User: Which surface does this minibinder cover on its target, a hemerythrin domain-containing protein from Rhodocyclales?

Target: MRKLPLRLKHLSQEHRAALLLSAAGRDAMPQDDSDLPSFVKGVCTIFQQEMEPHFQEEERHVLPRLRELGRDDLADRTLAEHNQMRALITQMGEAPTSAMVRDFSTVLQGHVEFEEGVVWDVLESSRDLVLNEA

Starting binder: MSFDANDEKFYRLLLIVIRLLIRFFEVFIEIMENNGDKELAERLIELLEEFLKVVLGRTGMPSWVEKFIRVMFKFNKDDMDDFEDEDDE

Computed backbone of the complex, before any changes:
Amino acid sequence: MRKLPLRLKHLSQEHRAALLLSAAGRDAMPQDDSDLPSFVKGVCTIFQQEMEPHFQEEERHVLPRLRELGRDDLADRTLAEHNQMRALITQMGEAPTSAMVRDFSTVLQGHVEFEEGVVWDVLESSRDLVLNEA
Amino acid sequence: MSFDANDEKFYRLLLIVIRLLIRFFEVFIEIMENNGDKELAERLIELLEEFLKVVLGRTGMPSWVEKFIRVMFKFNKDDMDDFEDEDDE
């Protein structure tokens, strides 16, 4: 079991909600196009209330630590993926399509896997005391 | 009662249900990690799912909501199956 700083442990717990949203975007997709707008708005609503604050906490507290460790590459990728998802959510809100929900779900799952598999490893190795104060 | 896709009340209810389920699943997993009674916990989860089906069916929610809830419970069940067996029975 990975031993994480307290803030990363908190953020990692929130990744379970992200994976649920990703799974729902793939597996709860309505077959009837008349239901698609309400489903998409449901996905967007959950993103704005659950994921947007999570991304903001990462951008405020995690990305600066990655840059201090000389890992601008990881910080830049994290921010780019956050902004990619924000753009998809905006596009879905303007013109909902099943393809956009599938794209969003795929990007979200890959992003969580990137953070859990790569970013967390780097931060755990650093023993960052500020991240332990979560 | 039926809900319109643009009904803000529907989306607030949906969010409340989802937040409660996520918190309940987190507590349930923590109990399992501390050598809790797995069979009792599974029965409580099944009762919660039946309760939500009744409540949501009475609200006239779109059919995708029930499917969404089913995905959430399936996701939790898959997490439980990955858990080490520390059965106290």
């Amino acid at each position: 079991m990975r031993k994480l700083p307290l803030r990363l442990k908190h953020l990692s717990q929130e990744h379970r909600a992200a994976l649920l949203l990703s799974a729902a975007g793939r597996d709860a997709m309505p077959q009837d196009d008349s239901d698609l707008p309400s489903f998409v708005k449901g996905v967007c609503t959950i993103f704005q209330q659950e994921m947007e604050p999570h991304f903001q906490e990462e951008e405020r507290h995690v990305l600066p630590r990655l840059r201090e460790l000389g890992r601008d590459d990881l910080a830049d990728r994290t921010l780019a993926e956050h902004n990619q998802m924000r753009a998809l959510i905006t596009q879905m809100g303007e013109a909902p399509t099943s393809a956009m929900v599938r794209d969003f779900s795929t990007v979200l799952q890959g992003h969580v896997e990137f953070e859990e598999g790569v970013v967390w490893d780097v931060l755990e190795s650093s023993r960052d005391l500020v991240l332990n104060e979560a | 009662m039926s809900f319109d896709a643009n009904d803000e009340k529907f989306y607030r209810l949906l969010l409340i249900v989802i937040r409660l389920l996520i918190r309940f699943f987190e507590v349930f997993i923590e109990i399992m990690e501390n050598n809790g009674d797995k069979e009792l916990a599974e029965r409580l989860i099944e009762l919660l799912e039946e309760f939500l089906k009744v409540v949501l069916g009475r609200t006239g929610m779109p059919s995708w909501v029930e499917k969404f809830i089913r995905v959430m419970f399936k996701f939790n069940k898959d997490d439980m199956d990955d858990f080490e067996d520390e059965d106290d029975e």

Reply: It covers a mostly helical surface, where the target's L20, A24, F39 and I46 form a nonpolar patch bordered by R16, S38 and E50. Binder helices 1 and 3 lie against it. All structures and binding effects here are computed, with no experimental measurement behind them.

User: What does Y11F do? The binder's Y11 rests against target K41 and G42 and hydrogen-bonds to the S38 backbone.

Reply: It brings a large predicted loss against the parent, meaning the best design so far. Phenylalanine keeps the ring contacts but lacks the hydroxyl, so the missing hydrogen bond is the likely cause.

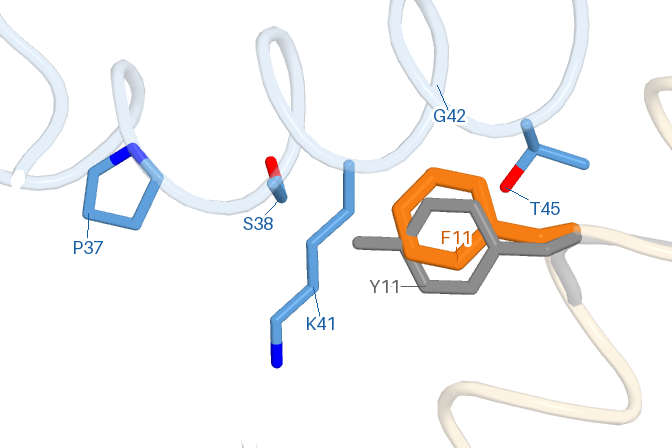
Y11F near target S38, K41 and G42, with the old side chain gray, the new one orange and target residues blue. Here and below, any dashes link polar atoms that lie close in one sampled model; only those that persist from model to model count as bonds in the text.

User: What about V17A with F75A? Binder V17 has no steady target contact, while F75 lies against target L19 and L20.

Reply: The pair is predicted to destabilize the complex greatly, and no reliable pose emerges. Removing the ring probably uncovers those leucines, though V17A could also contribute.

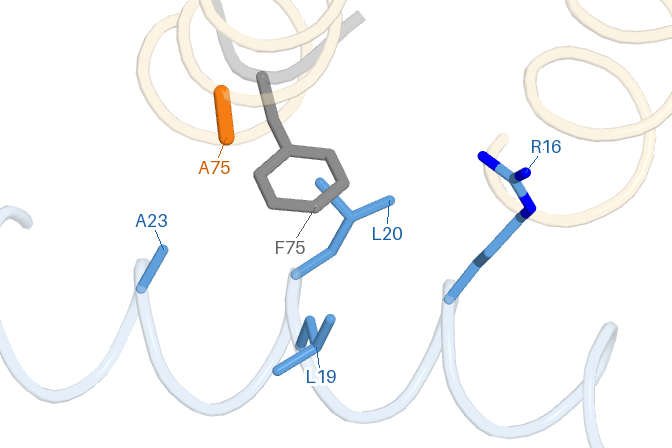
F75A near target L19, L20 and A23.

User: And I29N with M72L? Binder I29 touches target R16, and M72 touches L20.

Reply: The predicted loss is large, with the binder's placement uncertain. Asparagine gives up nonpolar surface and leucine is less adaptable than methionine; either could be responsible.

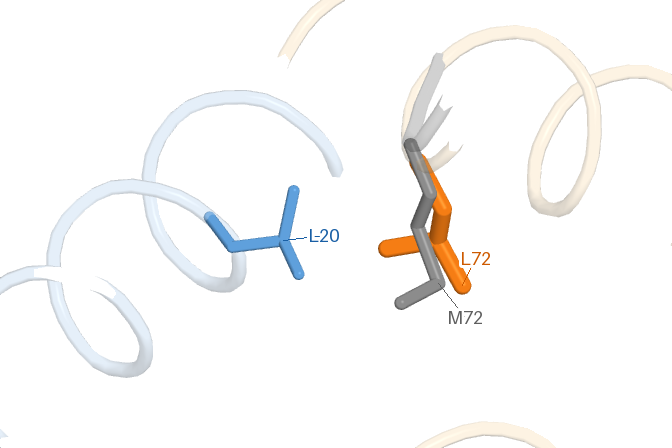
M72L beside target L20.

User: Binder V71 sits against target A23, A24 and D27. How does V71L fare?

Reply: This mutant is predicted to destabilize the complex severely and has no dependable pose. The target's small alanines may let the helices approach too closely for leucine to fit.

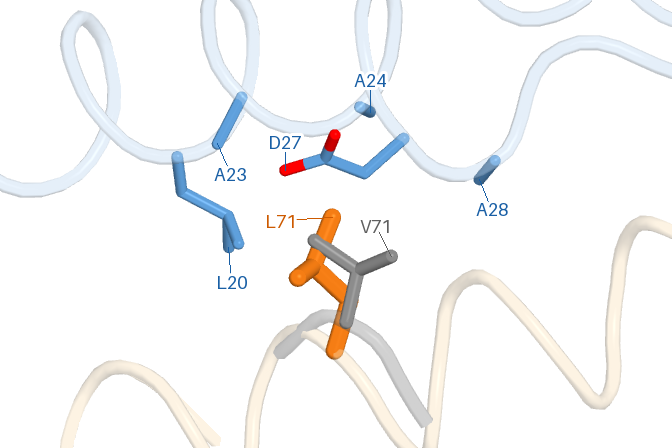
V71L near target A23, A24 and D27.

User: What about V71M at that spot, together with I18L? Binder I18 only grazes target I46.

Reply: That gives a predicted loss. Binder L18 meets I46, while M71 keeps A23 and A24, reaches L20 and leaves D27. Flexible methionine may fit where leucine struggles, but the two changes cannot be judged separately.

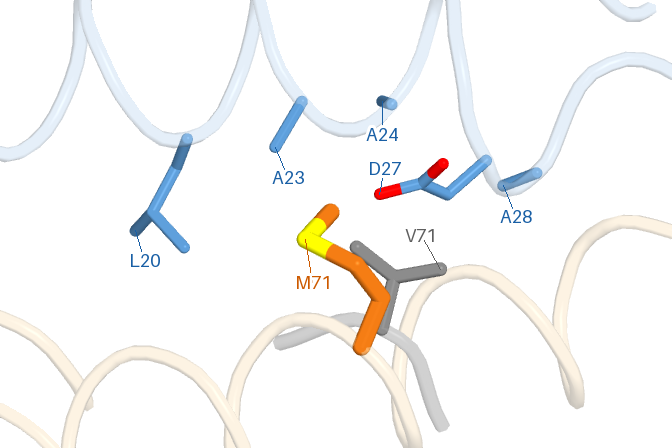
V71M near target L20, A23, A24 and D27.

User: Binder E8 makes no lasting contact with the target. What happens with E8K?

Reply: A loss is predicted. Lysine makes no lasting contact either, and binder F3 now touches target K41. The contacts don't explain the result, though positive charge near K41 might be unfavorable.

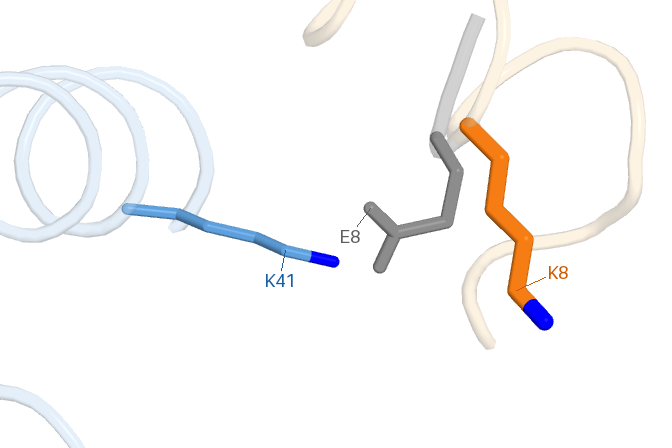
E8K and target K41.

User: How about F68E? The binder's F68 nestles among target A24, A28 and I46.

Reply: It is predicted to destabilize the complex greatly, leaving no trustworthy pose. Burying a carboxylate in this nonpolar hollow would probably cost water contacts with little in return.

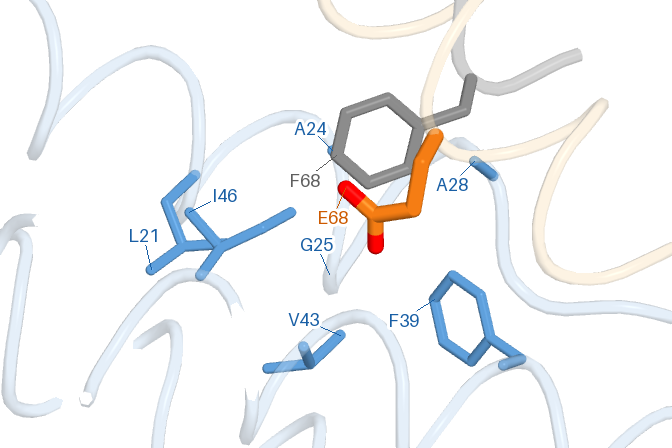
F68E laid onto the parent's pose, near target A24, A28, F39 and I46.

User: And W64S with F75Y? Binder W64 touches target P30, S38 and F39 and hydrogen-bonds to S38; F75 covers L19 and L20.

Reply: Together they cause a large predicted loss, and the binder finds no settled position. Serine removes a broad ring, while tyrosine adds a hydroxyl near leucines, so both are plausible causes.

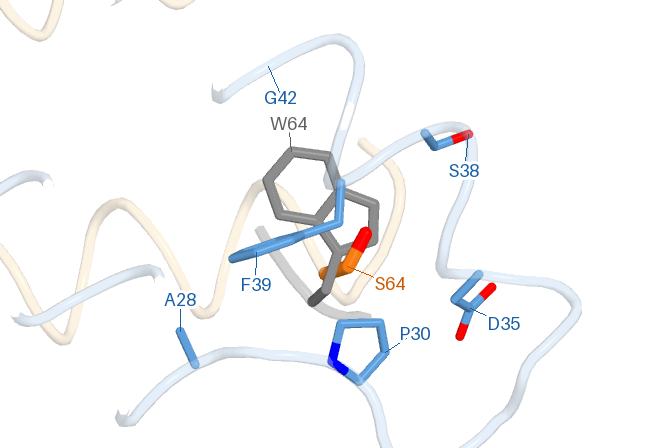
W64S near target P30, S38 and F39.

User: What of R19K with E26P? Binder R19 forms a salt bridge with target E50 and a hydrogen bond to Q49, while E26 brushes Q13.

Reply: These changes are predicted to destabilize the complex. Lysine keeps the salt bridge but drops Q49, and proline has no steady contact. The lost bond or proline's disruption of helix 1 could account for it.

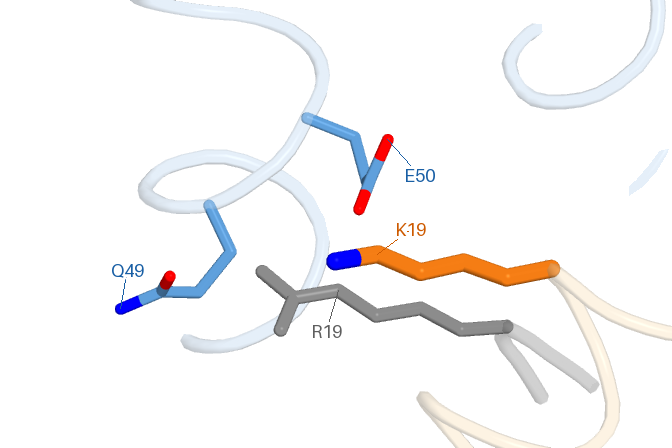
R19K near target Q49 and E50.

User: What does W64L do alone, replacing the ring against target P30, S38 and F39?

Reply: The result is a large predicted loss, without a reliable pose. Hydrophobicity alone seems insufficient: leucine, like serine, lacks tryptophan's broad face and ring NH.

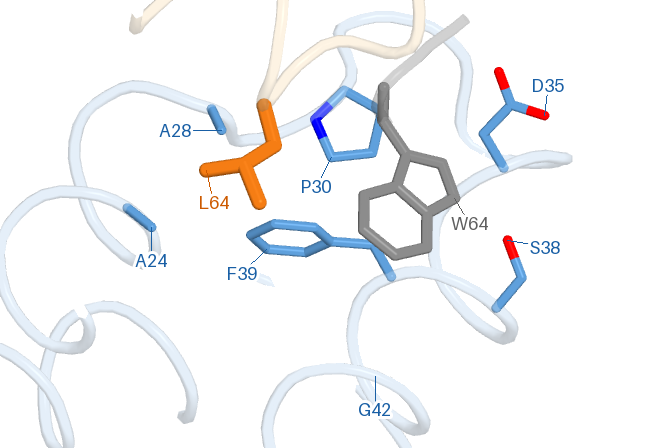
W64L laid onto the parent's pose, near target P30, S38 and F39.

User: And V71H, at the valine facing target A23, A24 and D27?

Reply: Histidine is predicted to destabilize the complex sharply, and the placement becomes uncertain. A rigid, polar ring probably suits this tight space poorly.

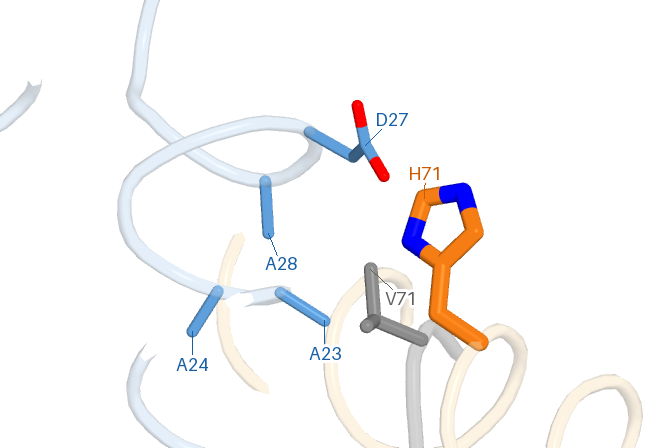
V71H near target A23, A24 and D27.

User: How do L14M and I18V fare? Binder L14 skims target G42, and I18 skims I46.

Reply: They bring a predicted loss. Binder M14 settles against G42 and I46, while V18 remains marginal. The contacts don't explain this, but they show that touching more need not help.

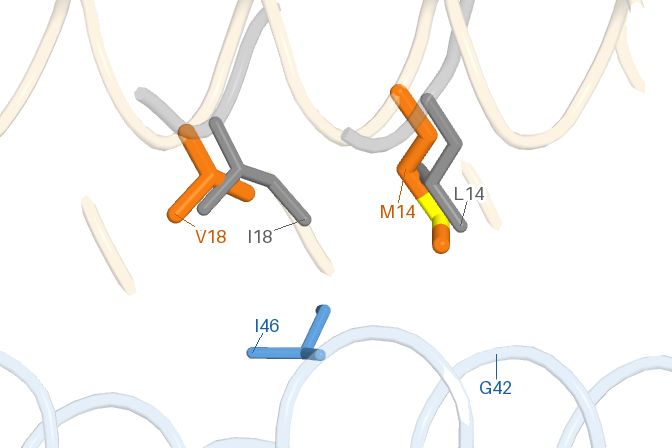
L14M and I18V near target G42 and I46.

User: Binder N76 hydrogen-bonds to target R16. What does N76Q do?

Reply: It gives a predicted gain and becomes the parent. Glutamine only brushes R16 and L20, but elsewhere binder F25 meets L20, F68 meets F39 and F75 meets A23. The longer side chain may let the binder seat better on the nonpolar patch.

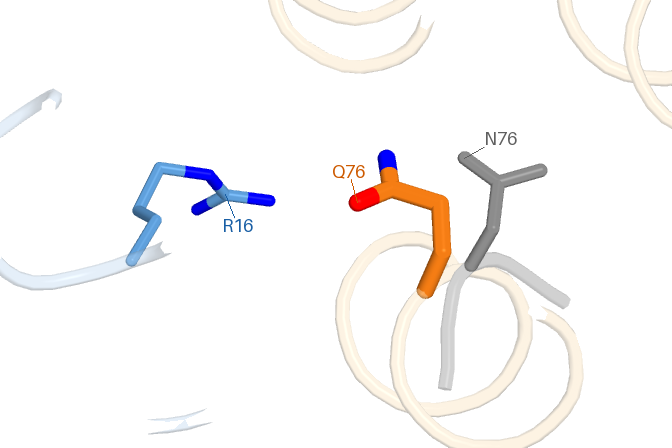
N76Q beside target R16.

User: On that parent, what about L14K with R19K? Binder L14 lightly touches target G42, and R19 engages Q49 and E50.

Reply: The predicted loss is large, with no dependable pose. Lysine at 14 may bring charge too near the nonpolar patch, but R19K is never tested alone, so its share is unknown.

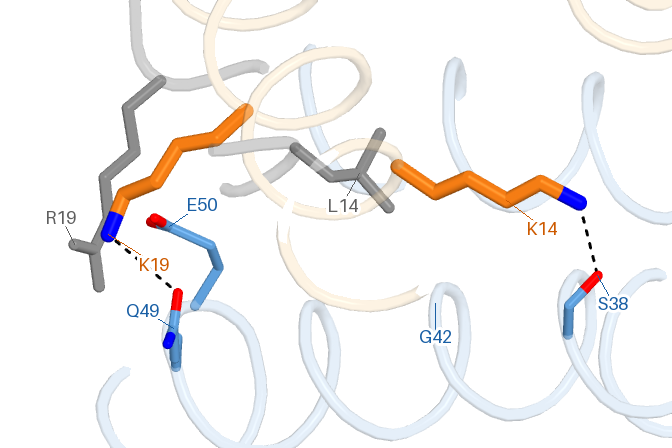
L14K and R19K near target G42, Q49 and E50.

User: Binder I22 rests against target A17. How does I22L compare?

Reply: It is predicted to stabilize the complex and is carried forward. Leucine keeps A17, binder L14 gains G42 and I46, and F68 loses F39, among other shifts. Leucine's different branching may suit the helix and ease the fit.

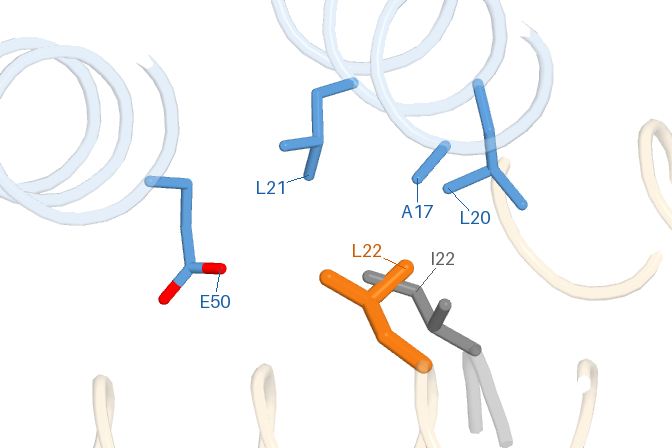
I22L near target A17, L20 and L21.

User: And F25D with D79H? Binder F25 touches target L20, and D79 forms a salt bridge with R16.

Reply: The pair yields a predicted gain and is kept. Binder D25 takes over the salt bridge, H79 lies against R16, and L21 meets L20, although R19 loses its bond to Q49. Moving the negative charge to helix 1 may hold R16 better, but neither change can be credited alone.

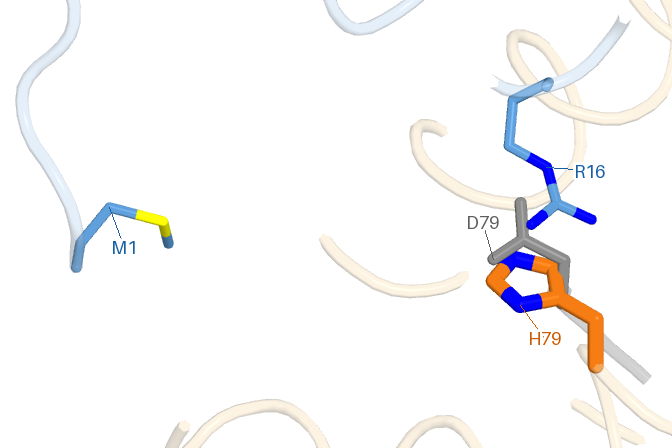
D79H near target M1 and R16.

User: Which design is best overall?

Reply: That last mutant, carrying I22L, F25D, N76Q and D79H. It shows a large predicted gain over the start and a confidently modelled interface, in which Q76 hydrogen-bonds to target R16.

Final binder: MSFDANDEKFYRLLLIVIRLLLRFDEVFIEIMENNGDKELAERLIELLEEFLKVVLGRTGMPSWVEKFIRVMFKFQKDHMDDFEDEDDE

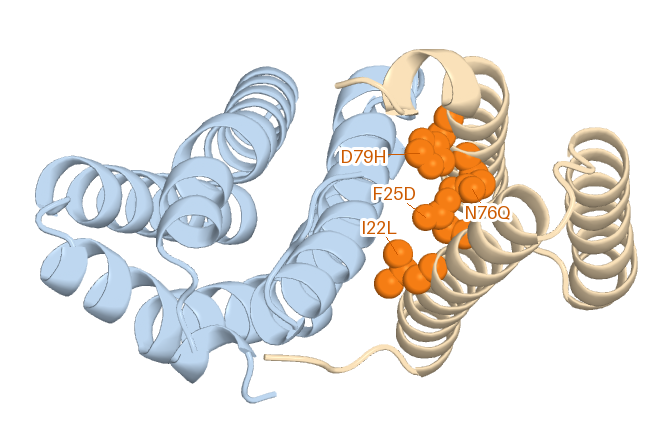
The final complex, with the target pale blue, the binder pale orange and side chains that differ from the start as orange spheres.

User: So what does this target want from a binder?

Reply: The predictions favor a nonpolar center with well-placed polar edges. The clearest preferences on the binder are tyrosine at 11 for the target's S38 backbone, tryptophan at 64 against S38 and F39, phenylalanine at 68 near A24 and I46, and compact valine at 71 by A23. Leucine at 22 and glutamine at 76 are also favored.

Paired changes more tentatively support M72 and F75 over target L20, R19 facing target E50, and D25 with H79 around target R16. The predictions argue against dropping the hydroxyl at 11, shrinking 64, burying charge at 68, enlarging 71 or putting lysine at 8.